The target was the HTH arsR-type domain-containing protein from the Terrabacteria group.

Target sequence: MEFDKLADVFKALGDPTRLQIVSLLNSRDCCVCELVPLFNISQPAVSKHMNRLKTAGLVHETRKGQWVFYSLNRETLSKLGVALDNLPDMSGKFKELEDKGLLVSCD

Starting minibinder sequence: SEEERQELLQQLDNLEITRRFFRMNIEKTKRKGAEALAAGDEAALAKARSQFSIQTEFLQRILGDIEEIEAKLAEVLAQ

Co-folded model of the target and the binder:
Amino acid sequence: MEFDKLADVFKALGDPTRLQIVSLLNSRDCCVCELVPLFNISQPAVSKHMNRLKTAGLVHETRKGQWVFYSLNRETLSKLGVALDNLPDMSGKFKELEDKGLLVSCD
Amino acid sequence: SEEERQELLQQLDNLEITRRFFRMNIEKTKRKGAEALAAGDEAALAKARSQFSIQTEFLQRILGDIEEIEAKLAEVLAQ
Repeated sequence: MEFDKLADVFKALGDPTRLQIVSLLNSRDCCVCELVPLFNISQPAVSKHMNRLKTAGLVHETRKGQWVFYSLNRETLSKLGVALDNLPDMSGKFKELEDKGLLVSCD
Repeated sequence: SEEERQELLQQLDNLEITRRFFRMNIEKTKRKGAEALAAGDEAALAKARSQFSIQTEFLQRILGDIEEIEAKLAEVLAQ
């Protein structure tokens, strides 16, 4: 991996919000609509975070029906030696969404 | 700029998806509330009311975001 590309990846990860997003996606794929209620920022701001992660090659964007989902590029993160298990666990946040009636189900 | 225009259009598309998501969940929550009321289930009714309040708050935030992006797009197109 070229140094310029590697630096771009670390710049993309050098943000507390983007690290939280990566931890969430380590648990399951997420729609942008689920990410909005989890952060106290506007959806355009959330979308800009997702675009920075996508441009750095750290997430994949996939349309599933009427929804847009994001998933981790685990291959790239593994090659970089990023230990996802060392990130603070954010999986409990999906319970918060469920309690609010805001979890996207695949049904 | 063409790049700015395309970014705003993409953000607007994502916002419309999120607006639809919140509207769908609000309607689902209204139905749950009506069912809970008919059944005399006070716990389910209280939960539906709490969910409705939270969901409508988020919808209002998304509608505000849409208005903001639409205003920016109008400025870009007027240049």

Nothing was measured in the laboratory, and all structures and effects on binding were computed predictions.

The complex between the target and the p.Lys47Asn mutant was predicted to be about as tight as the starting complex. Lys47, on binder helix 2, only grazed target Asp99, and asparagine found no lasting partner, so there was probably little to lose. The starting design remained the parent sequence.

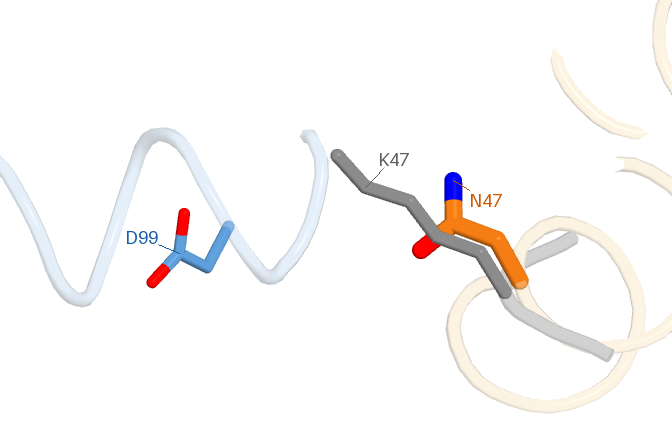
The p.Lys47Asn change beside target Asp99, with the old side chain in gray, the new one in orange and the target in blue. These views use one predicted model apiece and draw its polar contacts as dashes; the text goes by what most predictions agree on, which may be fewer bonds.

For p.Ile17Met with p.Ile62Leu, predicted binding moved upward. On helix 1, Ile17 had rested against target Trp67 alone, whereas the longer, flexible methionine also reached Val32 and Val68. On helix 2, Leu62 settled against target Gln43, which isoleucine had only brushed. Fuller packing plausibly explained the gain, although neither change was tested alone. Both entered the parent sequence.

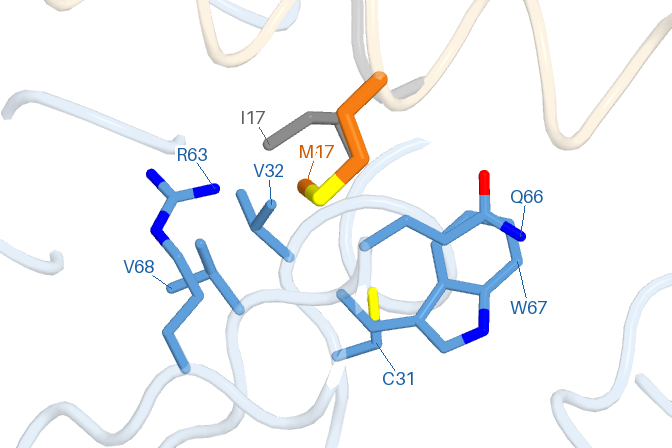
The p.Ile17Met change among target Val32, Trp67, Val68 and their neighbours.

When p.Arg19Lys was assessed, the modelled binder performed like the parent sequence. Neither side chain at this helix 1 position engaged the target steadily, and the positive charge was conserved. The change was not kept.

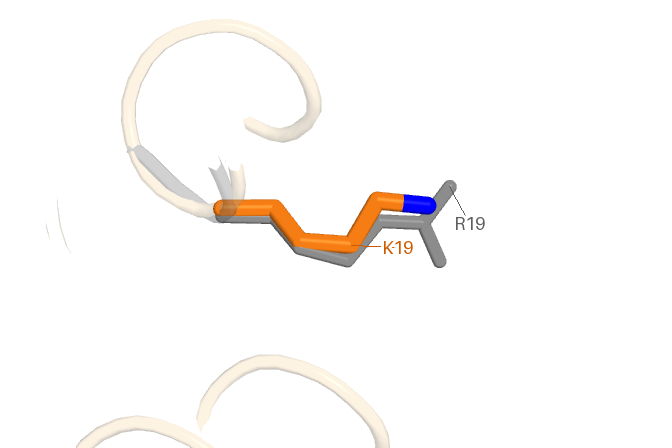
The p.Arg19Lys change, with no target residue near enough to be drawn.

The computed interaction between the target and the p.Met24Gln mutant was essentially unaffected. Met24 on helix 1 had lain against target Trp67, whereas the more polar glutamine only skimmed Gln66 and Trp67, suggesting that this packing contributed little. Methionine was retained.

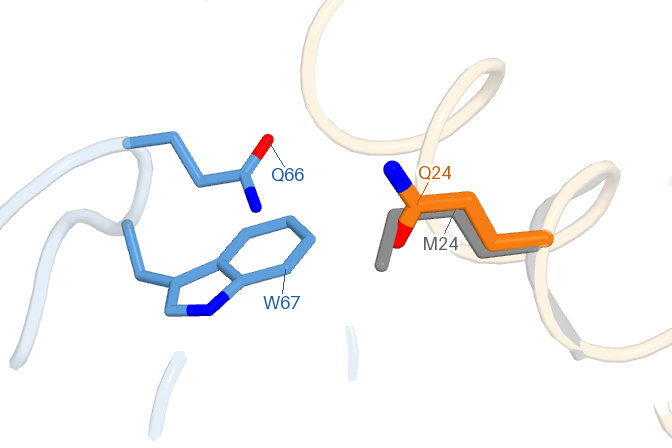
The p.Met24Gln change beside target Gln66 and Trp67.

The binder with p.Arg61Tyr was predicted to underperform the parent sequence. Arg61 on helix 2 had formed a hydrogen bond to target Asn40, and tyrosine offered no stable contact in its place. Either the lost bond or a poorly accommodated ring could have been responsible, and the change was dropped.

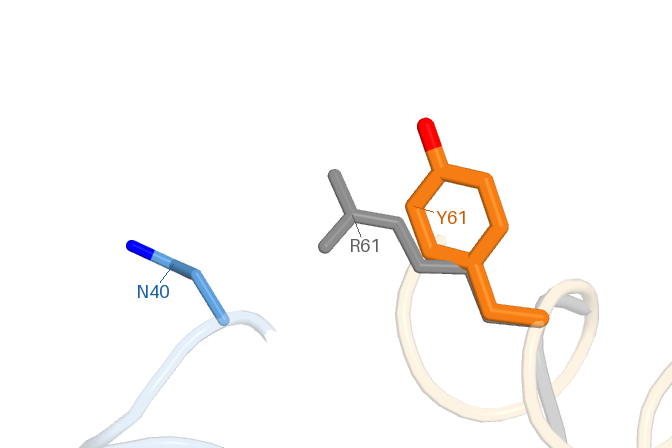
The p.Arg61Tyr change beside target Asn40.

Together, p.Phe21Ile and p.Asp65Ser were expected to leave the binder holding the target less tightly. Phe21 on helix 1 had lain among target Cys33, Trp67, Leu102, Leu103 and Val104, and the smaller isoleucine lost both leucines. Asp65 on helix 2 had contacted target Ser42 and Pro44 and hydrogen-bonded to the Gln43 backbone, whereas serine scarcely reached this patch. The two losses could not be weighed separately, and neither change was kept.

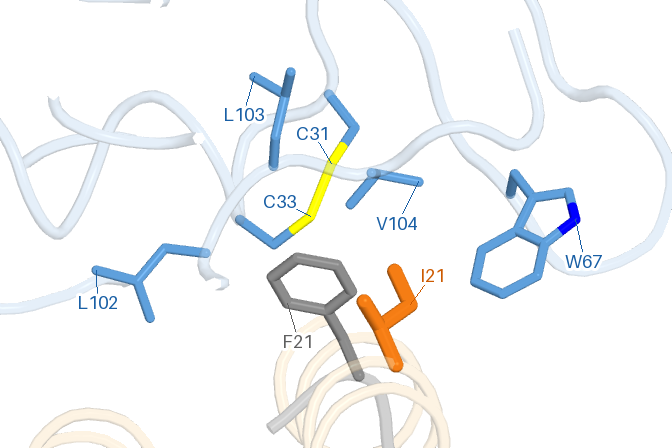
The p.Phe21Ile change among target Cys31, Cys33, Trp67, Leu102, Leu103 and Val104.

The complex with the p.Gln51Tyr mutant was modelled as less tight than that of the parent sequence. Gln51 on helix 2 had touched target Lys100 and hydrogen-bonded to the Asp99 backbone. Tyrosine lay along target Asp99, Lys100 and Gly101 without that bond, suggesting that an aromatic ring suited this polar loop poorly despite its wider contact. Glutamine stayed.

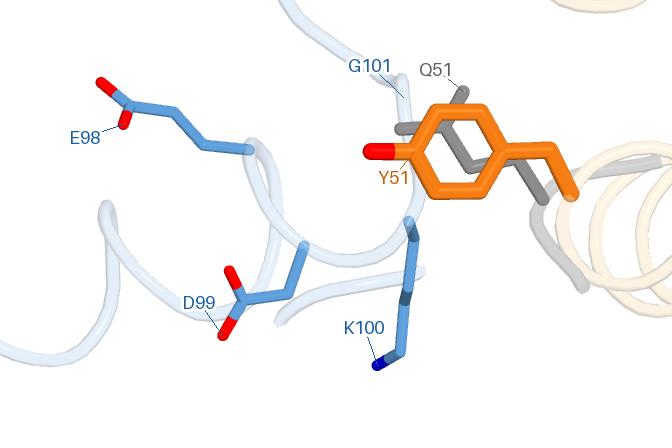
The p.Gln51Tyr change against target Glu98, Asp99, Lys100 and Gly101.

For p.Phe22Tyr with p.Arg61Ser, predicted binding showed no clear shift. Tyr22 on helix 1 preserved the aromatic contact with target Leu102, while Ser61 gave up the hydrogen bond to target Asn40. Unless Tyr22 compensated, that bond was dispensable, and the earlier cost of Tyr61 may have reflected the ring itself. Neither change was adopted.

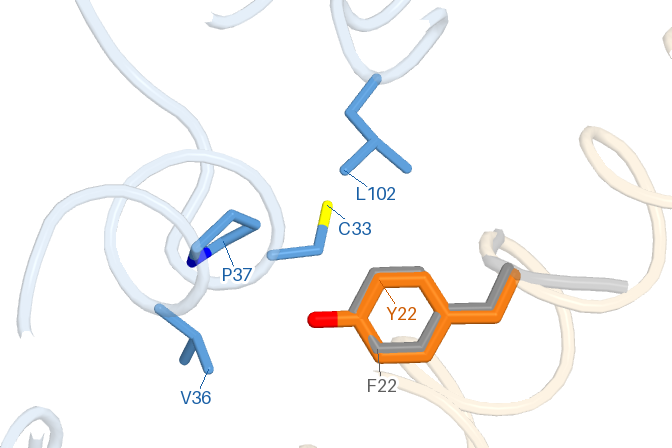
The p.Phe22Tyr change near target Cys33, Val36, Pro37 and Leu102.

On assessment of p.Glu7Leu with p.Ile69Val, the binder was predicted to perform like the parent sequence. Position 7 on helix 1 had no stable target contact in either form. On helix 2, the shorter Val69 largely withdrew from target Pro44, while binder Asn14 gained a hydrogen bond to target Ser47. These shifts were apparently minor or offsetting, and the pair was set aside.

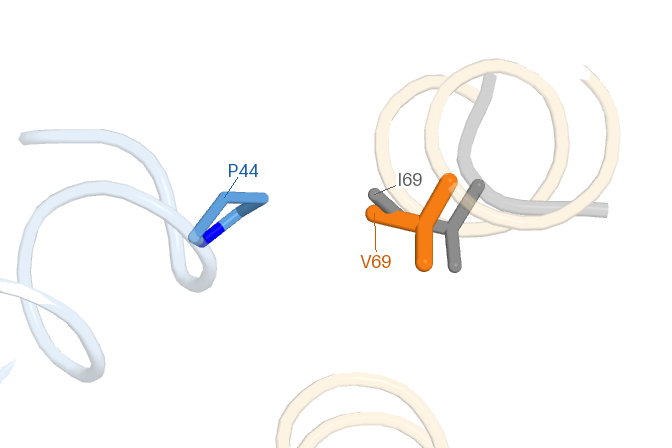
The p.Ile69Val change beside target Pro44.

The modelled interaction of the p.Gln10Glu mutant with the target was about the same as before. Neither glutamine nor glutamate held a target contact from this helix 1 position, so the added charge seemingly went unused. The parent sequence stood.

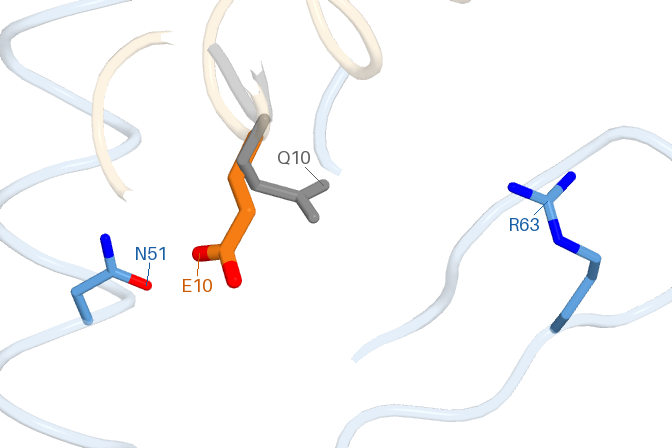
The p.Gln10Glu change near target Asn51 and Arg63.

The binder with p.Thr18Met fell far below the parent sequence in predicted binding. Thr18 on helix 1 had fitted against target Cys33 and Gln43 and hydrogen-bonded to the latter. The mutant could not be placed reliably on the target, so its contacts were unknown, but methionine lacks a hydroxyl and was probably too long for the site. It was discarded.

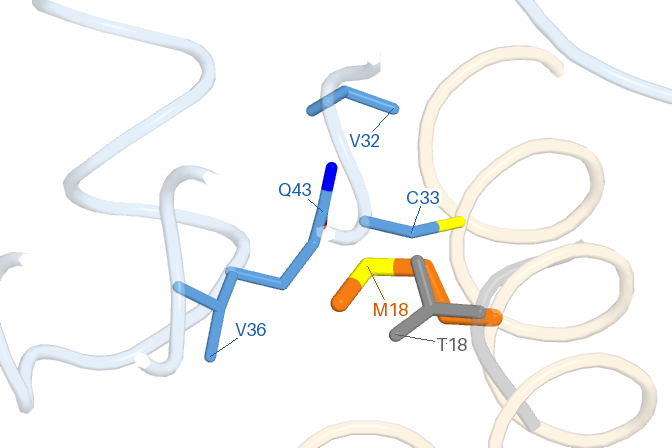
The p.Thr18Met change among target Val32, Cys33, Val36 and Gln43.

The p.Asp13Ala change was expected to leave the binder holding the target about as tightly. Alanine removed a salt bridge between helix 1 and target Arg63. Such charge pairs often yield little because water competes for both partners, which may have applied here. Aspartate was retained.

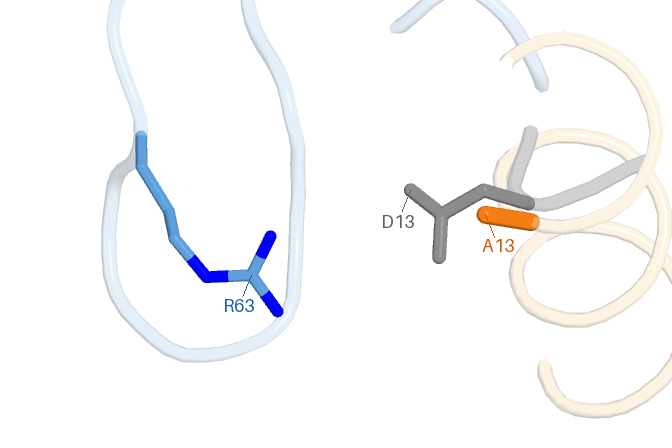
The p.Asp13Ala change beside target Arg63.

The complex with the mutant carrying p.Leu15Phe and p.Arg61Leu was predicted to be far weaker than that of the parent sequence. Leu15 on helix 1 had leaned on target Gln43, and binder Arg61 had bonded to target Asn40, but the mutant gave no trustworthy bound arrangement. Crowding by the ring at position 15 was plausible, although a cost from Leu61 could not be excluded. Both were rejected.

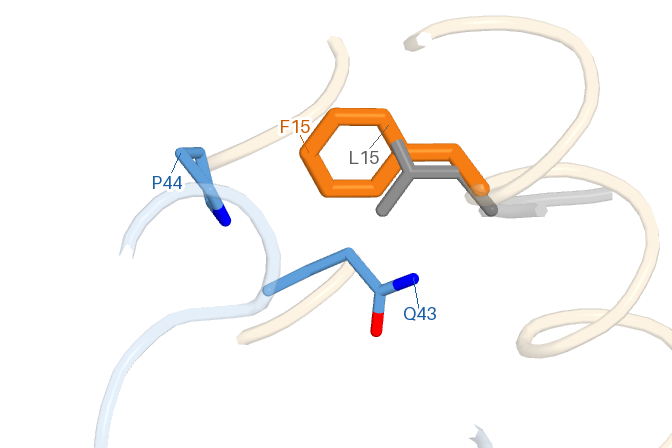
The p.Leu15Phe change beside target Gln43 and Pro44.

For p.Leu15Gln with p.Phe21Met, computed binding stayed level. Gln15 still met target Gln43, and Met21 kept most of the ring's partners, exchanging target Leu102 for Glu34. Elsewhere, new hydrogen bonds to target Ser47 and Gly101 may have offset lost polar contacts with Gln43 and Arg63. Neither change was carried forward.

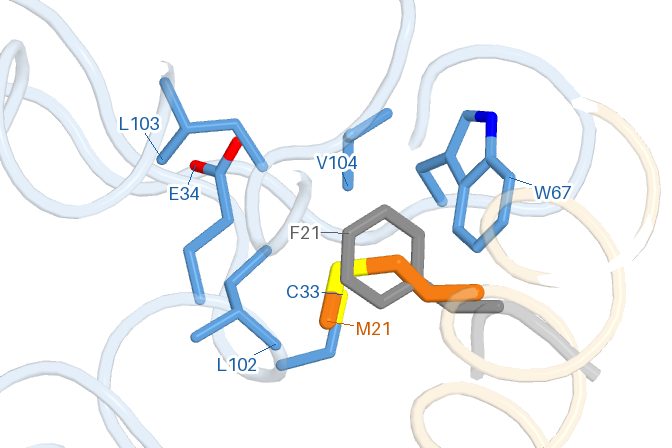
The p.Phe21Met change among target Cys33, Glu34, Trp67, Leu102, Leu103 and Val104.

When p.Thr18Phe and p.Phe21Leu were assessed together, the modelled binder greatly underperformed the parent sequence. Both original residues had touched target Cys33, and no dependable placement emerged to show what replaced them. The result echoed p.Thr18Met and was consistent with little room at position 18, though losing the ring at 21 may have contributed. The pair was dropped.

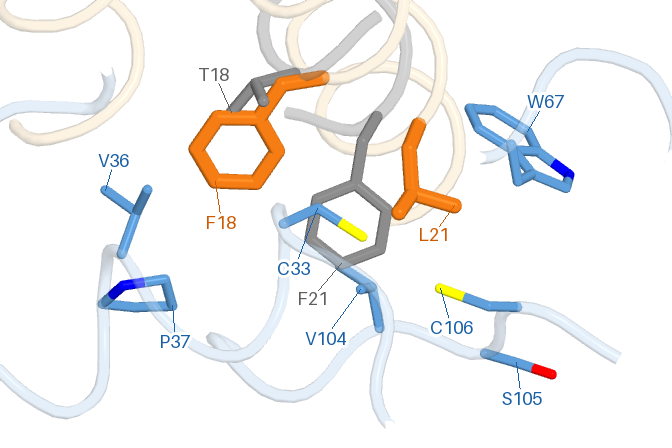
The p.Thr18Phe and p.Phe21Leu changes near target Cys33, Val36, Pro37, Trp67 and Val104.

The predicted interaction between the target and the p.Asn14Asp mutant benefited. Asn14 on helix 1 had made a backbone hydrogen bond with target Gln43; aspartate instead packed against that residue and hydrogen-bonded to target Ser47. A carboxylate is a strong acceptor for a serine hydroxyl, which may explain the gain at nearly constant size. The change joined the parent sequence.

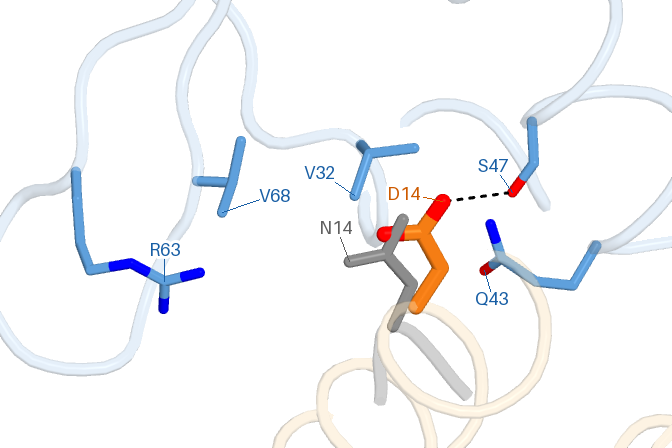
The p.Asn14Asp change among target Val32, Gln43, Ser47, Arg63 and Val68.

The binder with p.Phe21Met and p.Gln51Lys matched the new parent sequence in predicted binding. Met21 kept the hydrophobic partners of phenylalanine, losing only target Glu34. Lys51 stayed against target Lys100 without the bond to Asp99, while binder Asn25 gained hydrogen bonds to the backbone of target Gly101 and Leu103, possibly in compensation. Neither change was retained.

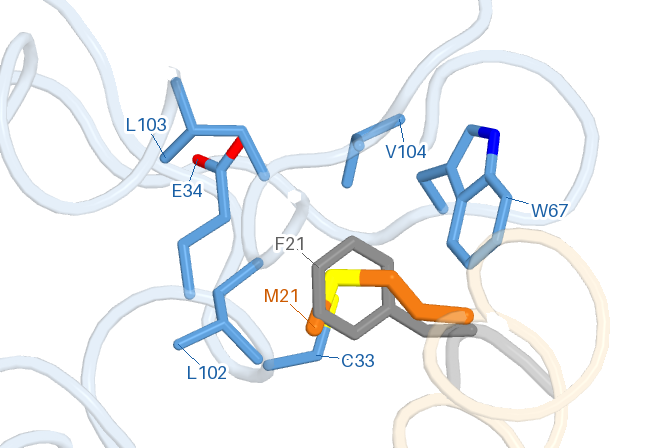
The p.Phe21Met change beside target Cys33, Glu34, Trp67 and Leu102 to Val104.

The p.Leu15Ala change was expected to leave the binder holding the target far more tightly. Alanine still touched target Gln43, and new contacts appeared elsewhere: binder Asp14 with target Val32, binder Thr18 with target Val36, and binder Asp65 with target Gln43. The small, helix-favouring residue probably let both helices seat more closely. The change was kept.

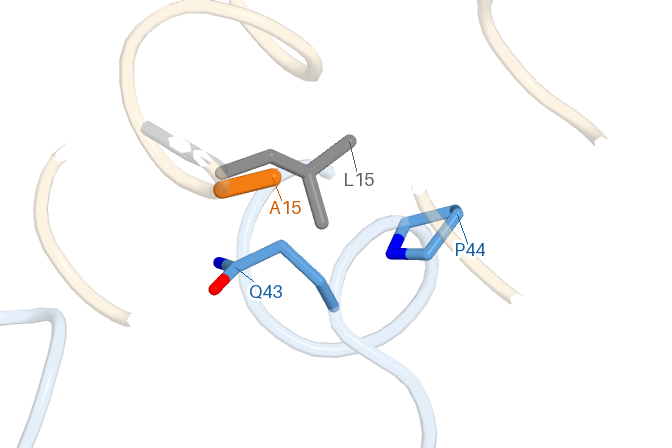
The p.Leu15Ala change beside target Gln43 and Pro44.

The best design overall combined p.Asn14Asp, p.Leu15Ala, p.Ile17Met and p.Ile62Leu. It was predicted to bind far better than the starting design, through a confidently modelled interface.

Final sequence: SEEERQELLQQLDDAEMTRRFFRMNIEKTKRKGAEALAAGDEAALAKARSQFSIQTEFLQRLLGDIEEIEAKLAEVLAQ

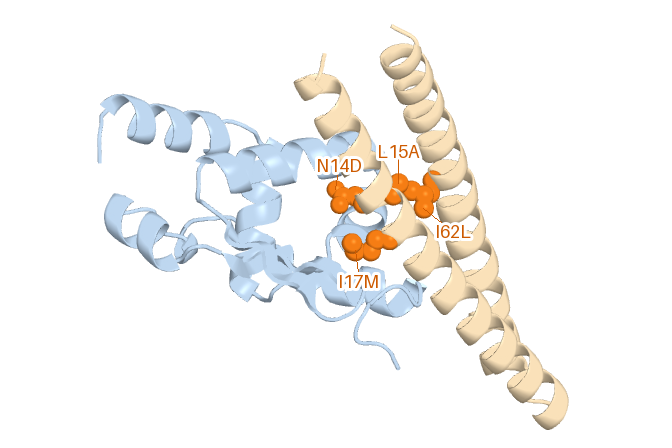
The whole final complex, with the target in pale blue, the binder in pale orange and side chains differing from the start as orange spheres.

Around target Gln43, the predictions favoured compact binder side chains: aspartate at 14 to bond with target Ser47, alanine at 15, and threonine at 18. The hydrophobic surface around target Trp67 suited larger ones, with methionine at 17, introduced alongside leucine at 62, and phenylalanine at 21, where methionine was tolerated in paired changes. On helix 2, the favoured design kept Asp65 against target Ser42 to Pro44, Phe58 against target Pro37 and Leu102, and Gln51 and Gln55 bonded to the target backbone from Asp99 to Gly101, although positions 55 and 58 were never varied.

The predictions argued against bulk at binder position 18, tyrosine at 51 or 61, and the pairings of Phe15 with Leu61 and Ile21 with Ser65. The changes tried at 7, 10, 13, 19, 24, 47 and 69 mattered little. Above all, this target appeared to reward a close, uncrowded fit at Gln43, supported by hydrophobic packing nearby.